The target is a DUF4268 domain-containing protein from Cytophagales: MKFISPSGSFEFSILGYGTKTTNWRERNNLLCQVSTIWRQQHDSQAAPLQTWEVGRLLSGLRSLWSKAANHVALTFSEPGLSLEATALPNDKYRLQIQLDHALTPVWHRYPDFPVELEMMLSRTQLQDAIRDLSGQLATYPER

The starting design is a 63-residue minibinder: MSLAEQVYAKALREAERRGPRAAREVREFYAKNIEILIRPGVSDEERARMFSRAFKRILRQNQ

The predicted pose of the binder on its target:
């Protein structure tokens, strides 16, 4: 799932399950990657999430696109990641992503302060993100 | 009073309503990072936004 703006980019990817274990406590652990570009500086950080947390993110984005909701705020078991999205007039969306703690990008000069990336999306861009995230989660389903 | 100081005063008032731990965390964060208020190349508006985001995090963690 990738969002591009004039100020930079944000990408979320599922790399795989966290371990090759069948342990019921760990089998839904995902190894995810959060990648950012800002002022031509790159960062990539590992973000451990659960399959159902990615599922909750997908459901939130779908509810905005379908107009079942006009605002979504999501937090995760990874405390360094949060996401807020707001429907705006004319089928636009304001996406606000916070990166903090272990997910603080290396390009961020003030590590005690959270990073917030704000991006404006069209309805088509949101739809493309939903399709991409849905495809990624289908490869690594809850088990 | 600068914008960042105004943001701090507002956040501290809310933190005090939530309890002594929240108030301590807001005060300690501001004290630790107070030098940003005099650092060149950072506008008063940018400083205020930075502190506002950090205080929102602290308050969220202390609901």
């Amino acid at each position: 799932m990738k969002f591009i703006s004039p100020s930079g980019s944000f990408e979320f990817s599922i790399l795989g399950y966290g371990t090759k274990t069948t342990n019921w406590r760990e089998r839904n652990n995902l190894l995810c990657q959060v990648s950012t570009i800002w002022r031509q500086q790159h960062d990539s950080q590992a973000a451990p999430l659960q399959t159902w947390e990615v599922g909750r993110l997908l459901s939130g984005l779908r509810s905005l696109w379908s107009k079942a909701a006009n605002h979504v705020a999501l937090t995760f078991s990874e405390p360094g990641l949060s996401l807020e999205a707001t429907a705006l007039p004319n089928d636009k969306y304001r996406l606000q992503i916070q990166l903090d703690h272990a997910l603080t990008p290396v390009w961020h000069r003030y590590p005690d302060f959270p990073v917030e990336l704000e991006m404006m999306l069209s309805r088509t861009q949101l739809q493309d993100a939903i399709r991409d995230l849905s495809g990624q989660l289908a490869t690594y389903p809850e088990r | 009073m600068s914008l960042a100081e105004q943001v701090y005063a507002k956040a501290l008032r809310e933190a005090e309503r939530r309890g002594p731990r929240a108030a301590r965390e807001v005060r300690e964060f501001y004290a630790k990072n107070i030098e940003i208020l005099i650092r060149p190349g950072v506008s008063d508006e940018e400083r205020a936004r930075m502190f506002s985001r950090a205080f929102k995090r602290i308050l969220r963690q202390n609901q």

The site centres on a target loop carrying Tyr110, Asp112, Phe113 and Pro114, with Asp100 in a loop nearby and Glu116 on a strand. The binder lays its second and third helices against this mix of rings and acidic side chains. Every structure and outcome here is computed, with no binding experiment behind it.

Should we expect phenylalanine in place of Asn33 to leave binding intact, or change it? On the binder's second helix, Asn33 hydrogen-bonds to target Asp112 and rests against both it and Phe113.

Prediction: Change it, for the worse. The variant has no reliable modelled placement on the target. Losing the hydrogen bond may cost more than a ring can repay in these surroundings.

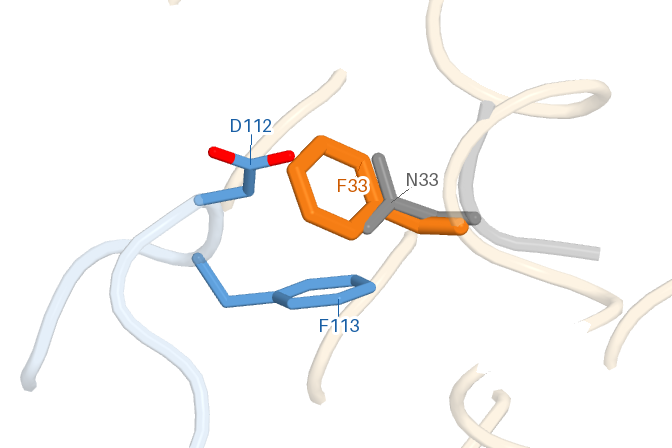
Phenylalanine in place of Asn33, overlaid on the earlier pose, with the old side chain gray, the new one orange, and target Asp112 and Phe113 blue. Throughout, dashed lines are the polar contacts of just the one model drawn; the text goes by what most predictions agree on, which may be fewer bonds.

Does valine in place of both Asn33 and Met50 make a better binder? Asn33 supplies that hydrogen bond, while Met50, on the third helix, lies against target Tyr110 and Phe113.

Prediction: No, a worse one. No dependable complex emerges. Valine is short and a poor helix former, which could matter at either position.

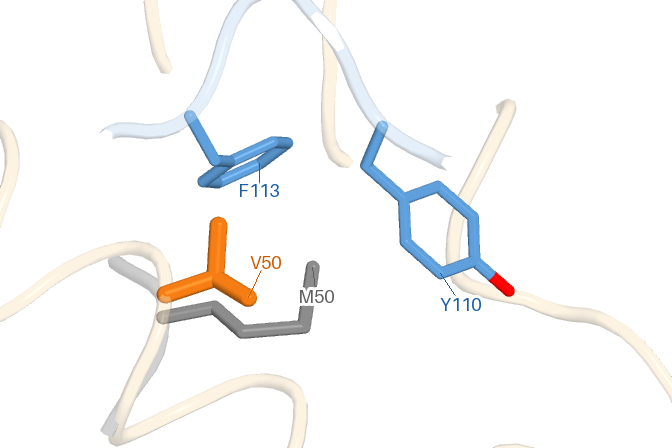
Valine in place of Met50, overlaid on the earlier pose beside target Tyr110 and Phe113.

Can phenylalanine in place of Asn33, with leucine in place of Arg53, be regarded as beneficial? Asn33 meets target Asp112 and Phe113, and Arg53, on the third helix, forms a salt bridge with target Glu116.

Prediction: No, the pair is detrimental. Its contacts are uncertain, and since the phenylalanine alone already hurts this design, the leucine cannot be judged.

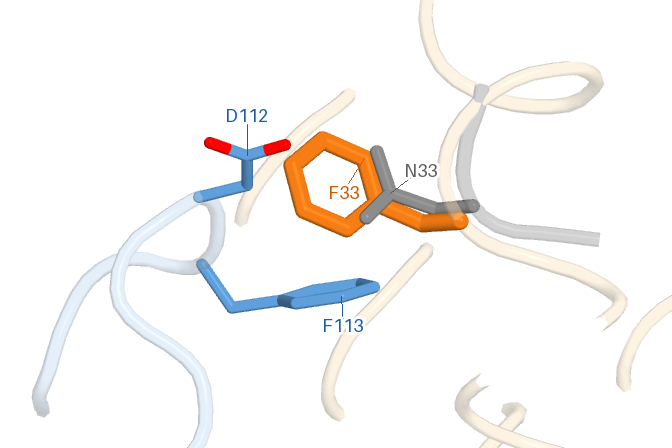
Phenylalanine in place of Asn33, overlaid on the earlier pose beside target Asp112 and Phe113.

Is binding compromised by arginine in place of Lys32 and leucine in place of Met50? Lys32, on the second helix, pairs with target Asp112, and Met50 touches target Tyr110 and Phe113.

Prediction: No, expected binding is about the same. The geometry is unresolved, though keeping a positive charge and a hydrophobic side chain plausibly changes little. The starting design remains the best design so far.

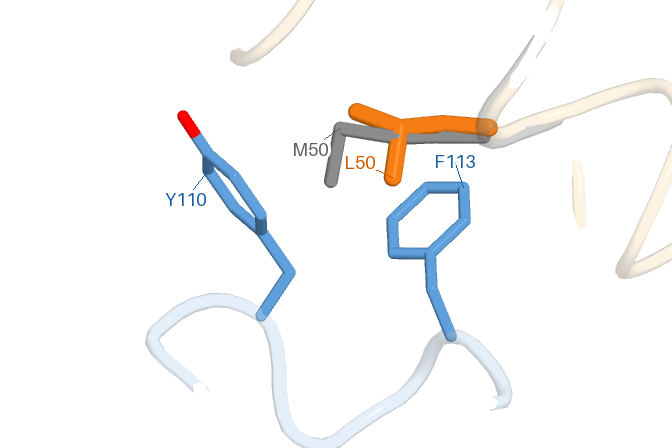
Leucine in place of Met50, with target Tyr110 and Phe113.

What is the binding outcome of valine in place of Arg53? The arginine leans on target Glu116 and pairs with its charge.

Prediction: Impaired binding, with no trustworthy pose. A short, branched valine may give up the salt bridge without reaching far enough to offer packing in exchange.

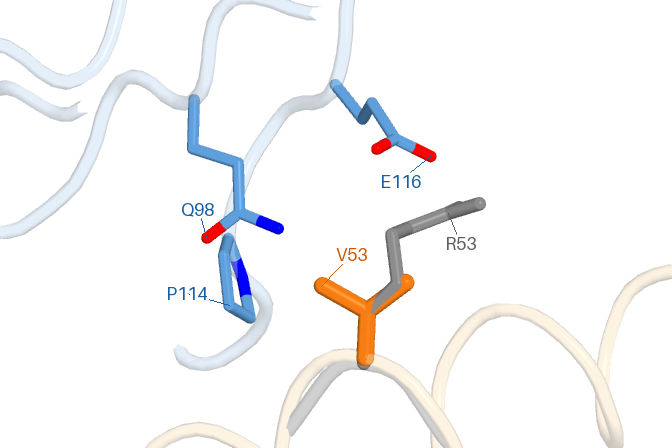
Valine in place of Arg53, overlaid on the earlier pose beside target Gln98, Pro114 and Glu116.

Should we expect valine in place of Phe29 and serine in place of Phe51 to change binding? These rings reach target Phe113 from the second and third helices, and Phe29 also touches Asp112.

Prediction: Yes, for the worse. The variant cannot be placed with confidence. Removing both rings probably strips packing from around target Phe113 and may loosen the binder's own fold.

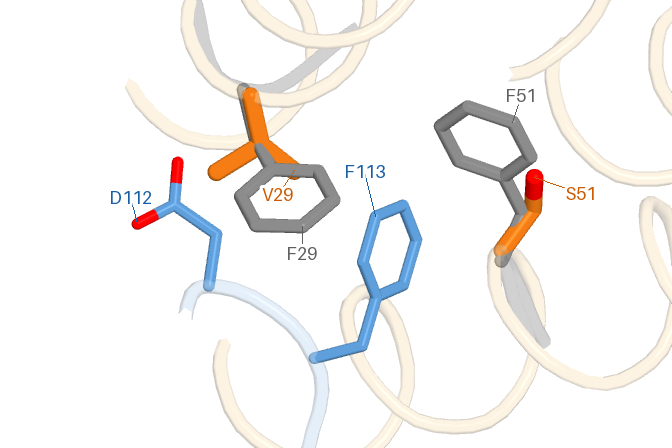
Valine in place of Phe29 and serine in place of Phe51, overlaid on the earlier pose beside target Asp112 and Phe113.

Do isoleucine in place of Met50 and asparagine in place of Arg53 make a better binder? Met50 covers target Tyr110 and Phe113, while Arg53 bridges to target Glu116.

Prediction: No, a worse one. There are no dependable contacts to inspect. Both replacements have less reach and suit a helix less well, so either could be responsible.

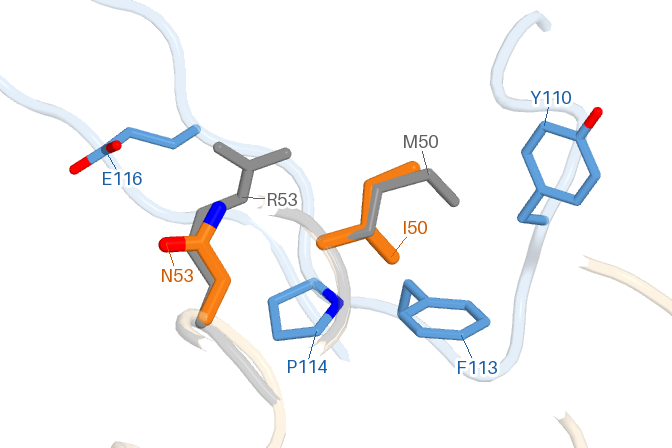
Isoleucine in place of Met50 and asparagine in place of Arg53, overlaid on the earlier pose beside target Tyr110, Phe113, Pro114 and Glu116.

Can leucine in place of Phe29 and tyrosine in place of Phe51 be counted as beneficial? Both original rings sit against target Phe113, with Phe29 also meeting Asp112.

Prediction: No, they are detrimental. The bound arrangement is unclear, but a loss from such mild substitutions suggests that packing here is sensitive to shape or to an added hydroxyl.

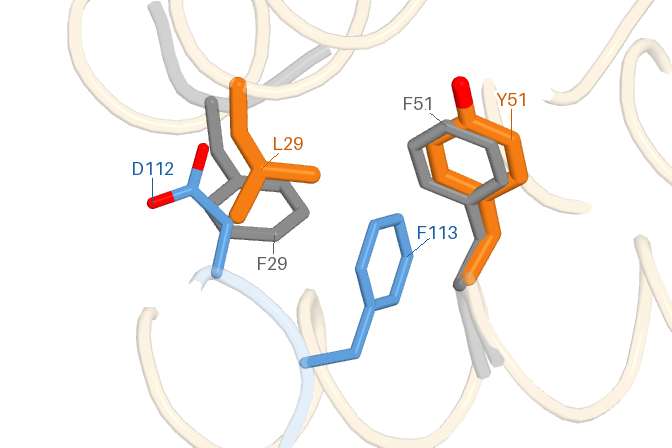
Leucine in place of Phe29 and tyrosine in place of Phe51, with target Asp112 and Phe113.

Do glutamate in place of Ile36 and tryptophan in place of Arg53 compromise binding? Ile36, on the second helix, touches target Tyr110 and Phe113, and Arg53 pairs with target Glu116.

Prediction: They don't; they strengthen modelled binding, and both are carried forward. Trp53 lies across target Pro114, Val115 and Glu116 and makes a backbone hydrogen bond with Gln98. Glu36 keeps only the Tyr110 contact.

Elsewhere, binder Leu37 settles against target Tyr110 and Phe113, and binder Lys56 pairs with target Glu84. Binder Lys32 and Arg39 lose their packing on Asp112 and Tyr110, respectively. The broad tryptophan ring may more than replace the lost salt bridge, although neither substitution can be credited alone.

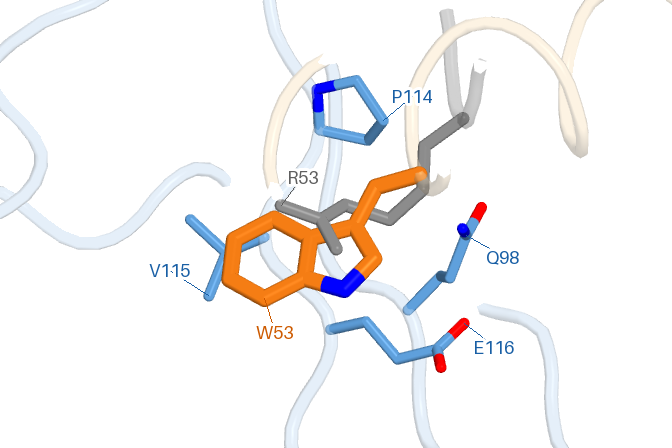
Tryptophan in place of Arg53, with target Gln98, Pro114, Val115 and Glu116.

How does binding fare with phenylalanine in place of Asn33 in this new background? Asn33 now only rests against target Phe113, without its hydrogen bond to Asp112.

Prediction: Improved binding, making this the best design so far. Phe33 packs against both Asp112 and Phe113. Target Asp112 also loses its contact with binder Phe29 and its salt bridge with Lys32, and ends up near the like charge of Glu36.

The same substitution hurts the starting design. A likely difference is that the asparagine here has no hydrogen bond to the target left to lose, so the extra packing comes more cheaply.

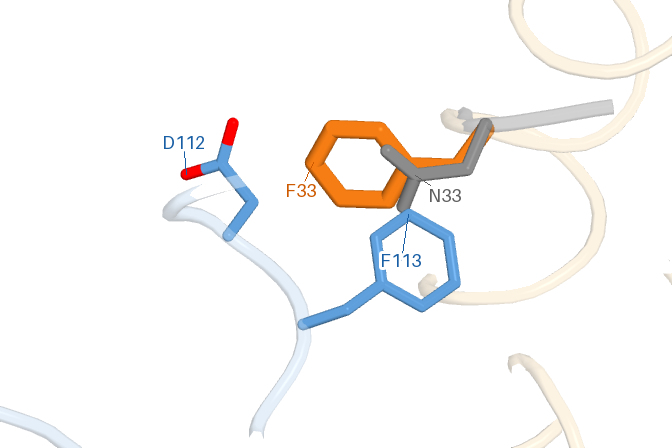
Phenylalanine in place of Asn33, with target Asp112 and Phe113.

Should we expect binding to change with phenylalanine in place of Leu37, leucine in place of Arg39 and isoleucine in place of Arg57? On the second helix, Leu37 contacts target Tyr110 and Phe113, and Arg39 grazes Tyr110. Arg57, on the third, lies against target Asp100 and Pro114, forms a salt bridge with Asp100 and hydrogen-bonds to the Asp112 backbone.

Prediction: Yes, greatly for the worse, with no credible pose. Isoleucine cannot reproduce the polar contacts of Arg57, a plausible cause, though crowding at position 37 could contribute.

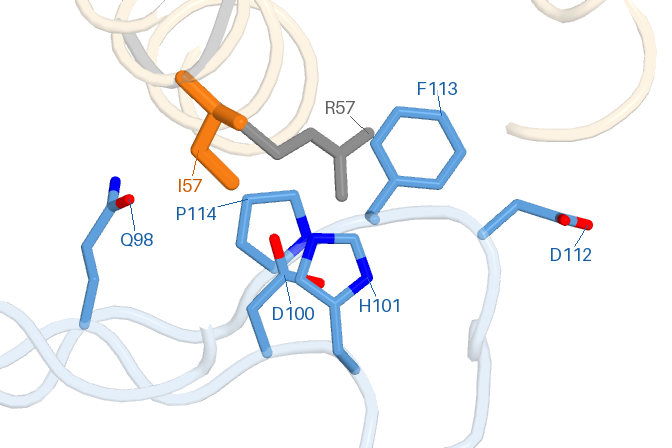
Isoleucine in place of Arg57, overlaid on the earlier pose beside target Asp100, Asp112 and Pro114.

Do tryptophan in place of Val42, serine in place of Lys56 and tyrosine in place of Arg57 make a better binder? Val42, in a binder loop, brushes target Tyr110. On the third helix, Lys56 pairs with target Glu84 and Glu116, and Arg57 holds Asp100 and the Asp112 backbone.

Prediction: No, a far worse one. Its placement is uncertain, but removing positive charges that face an acidic surface probably accounts for some of the loss.

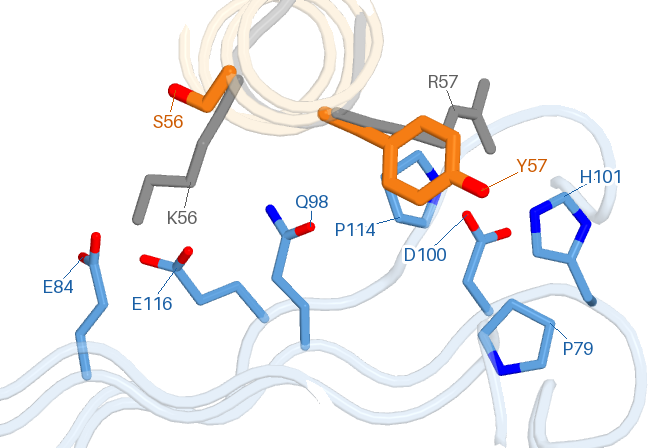
Tyrosine in place of Arg57 and serine in place of Lys56, overlaid on the earlier pose beside target Glu84, Asp100, Pro114 and Glu116.

Can aspartate in place of Pro40, leucine in place of Trp53 and glutamate in place of Gln61 be regarded as beneficial? Pro40, on the second helix, has no lasting target contact. Trp53 spans target Pro114 to Glu116 and bonds with Gln98, while Gln61, late in the third helix, just reaches target His101.

Prediction: Yes, they are beneficial, and all three are carried forward. Asp40 forms a salt bridge with target Arg109 and a hydrogen bond with Tyr110. Leu53 keeps the packing on Pro114 and Glu116, and Glu61 hydrogen-bonds to His101.

Binder Phe29 regains target Asp112, Val42 settles onto Tyr110, and Glu36 no longer sits close to Asp112, though Lys56 loses its salt bridges. The new polar contacts at opposite ends of the interface may explain the gain, but the contributions cannot be separated.

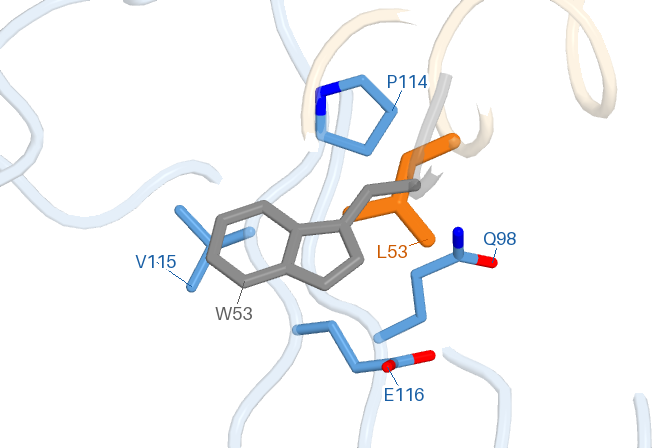
Leucine in place of Trp53, with target Gln98, Pro114, Val115 and Glu116.

Is binding compromised by phenylalanine in place of Leu37 and leucine in place of both Met50 and Phe51? All three touch target Phe113, and Leu37 and Met50 also meet Tyr110.

Prediction: Yes, expected binding is severely compromised, and no reliable complex emerges. Every replacement is still hydrophobic, which suggests that this cluster depends on fit as well as greasiness.

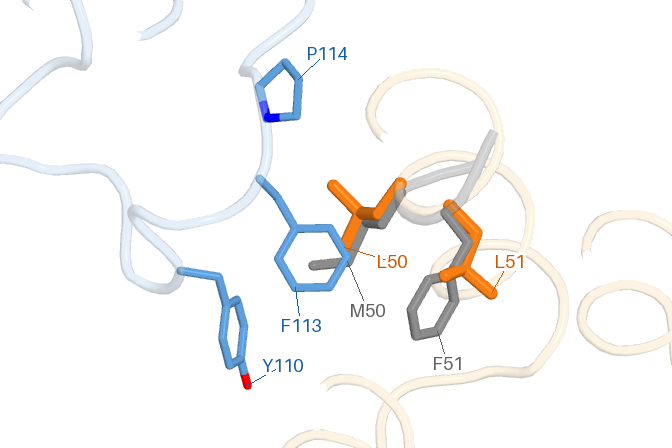
Leucine in place of Met50 and Phe51, overlaid on the earlier pose beside target Tyr110, Phe113 and Pro114.

What is the binding outcome of proline in place of Arg57? The arginine links target Asp100, Pro114 and the Asp112 backbone.

Prediction: Impaired binding. Pro57 makes no persistent target contact, and binder Glu61 loses its bond to His101, although Lys56 regains target Glu84. This lone substitution supports a role for the arginine's contacts, but proline may also distort the helix.

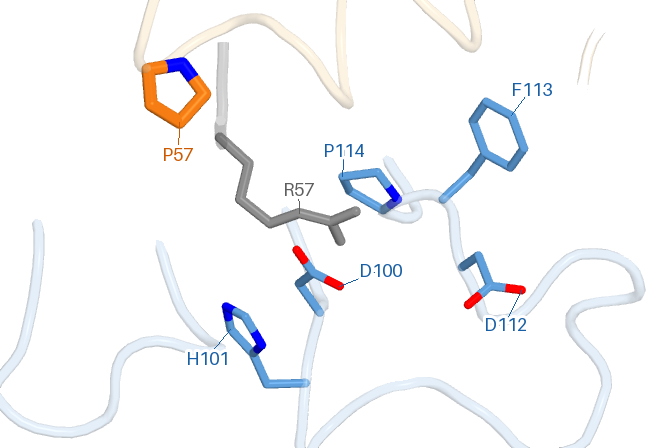
Proline in place of Arg57, with target Asp100, His101, Asp112 and Pro114.

Should we expect valine in place of Phe29 and arginine in place of Asp40 to leave binding intact, or change it? Phe29 rests on target Asp112 and Phe113, while Asp40 engages target Arg109 and Tyr110.

Prediction: Change it, much for the worse. The new contacts cannot be assigned confidently. Arginine would put a positive charge near target Arg109, and valine would cover less of Phe113, so both could hurt.

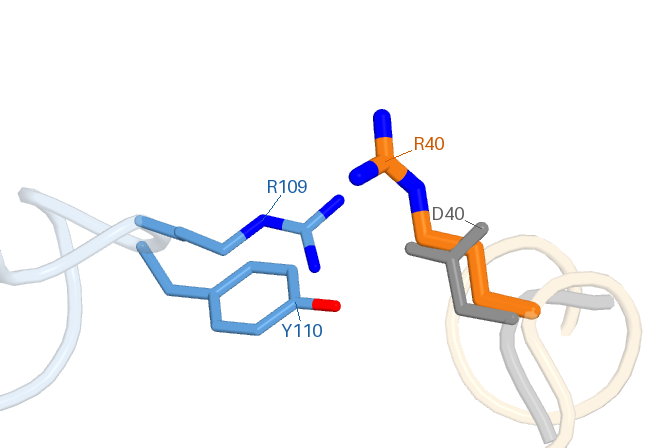
Arginine in place of Asp40, with target Arg109 and Tyr110.

Does methionine in place of both Val42 and Arg57 make a better binder? Val42 now sits against target Tyr110, and Arg57 contacts target Asp100, Asp112 and Pro114.

Prediction: No, a far worse one, without a settled pose. Methionine has much of arginine's length but cannot supply its charge or donate its hydrogen bonds. That is a likely cost, though the larger side chain at position 42 may share the blame.

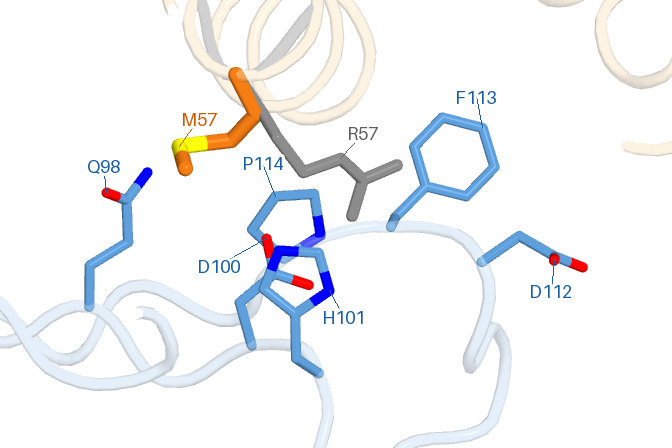
Methionine in place of Arg57, overlaid on the earlier pose beside target Asp100, Asp112 and Pro114.

Can histidine in place of Leu53 be regarded as beneficial? The leucine lies against target Pro114 and Glu116.

Prediction: No, it makes little difference, and leucine stays. His53 keeps the Glu116 contact and trades packing on Pro114 for a backbone hydrogen bond with target Gln98. Binder Lys56 pairs with target Glu84 and Glu116 again, and binder Arg60 touches target Thr75. The contacts alone do not explain why these additions bring no gain.

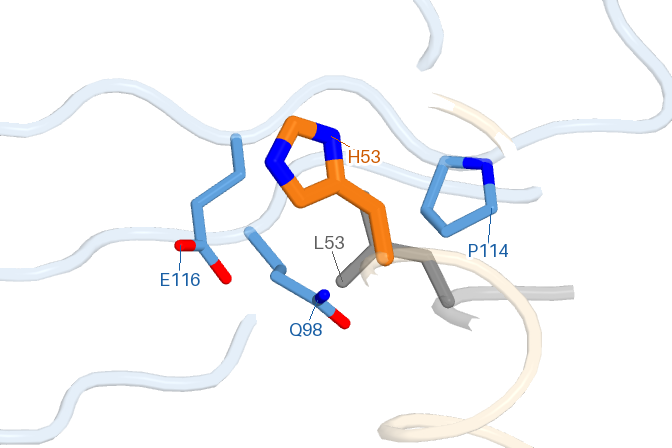
Histidine in place of Leu53, with target Gln98, Pro114 and Glu116.

The best design overall has this sequence: MSLAEQVYAKALREAERRGPRAAREVREFYAKFIEELIRDGVSDEERARMFSLAFKRILRENQ

It differs from the start by Phe33, Glu36, Asp40, Leu53 and Glu61. Its predicted binding is far better, and its interface is modelled with confidence.

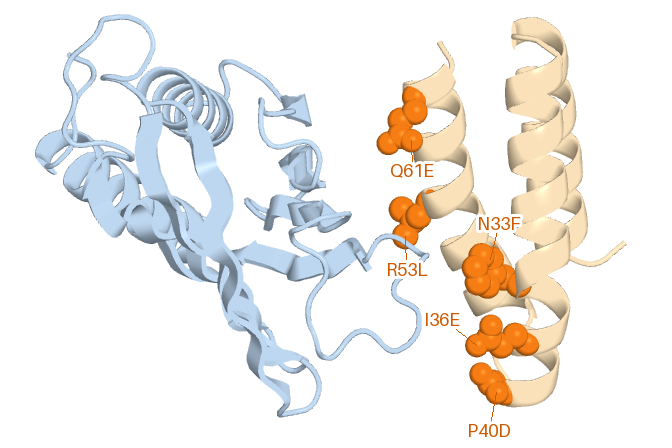
The whole final complex, with the target pale blue, the binder pale orange and the side chains that differ from the start as orange spheres.

The predictions favor a closely fitted hydrophobic cluster around target Tyr110 and Phe113. The binder builds it from phenylalanines at 29, 33 and 51, together with Leu37, Val42, Met50 and the small Ala54. Phe33 depends on context, helping only after Glu36 and Trp53 are introduced. At binder position 53, leucine and histidine do about equally well against target Glu116, and tryptophan also appears in an improved variant, so packing seems able to stand in for a salt bridge.

Around that cluster, the predictions favor matched polar partners: binder Arg57 for target Asp100 and the Asp112 backbone, an acidic residue at 40 for target Arg109 and Tyr110, and a hydrogen-bonding glutamate at 61 for target His101. They argue against replacing Arg57, since every variant that does so fares worse, and against valine at 53. With less certainty, because the substitutions come in groups, they also disfavor a positive charge at 40, smaller side chains at 29 and 51, and a bulkier one at 37.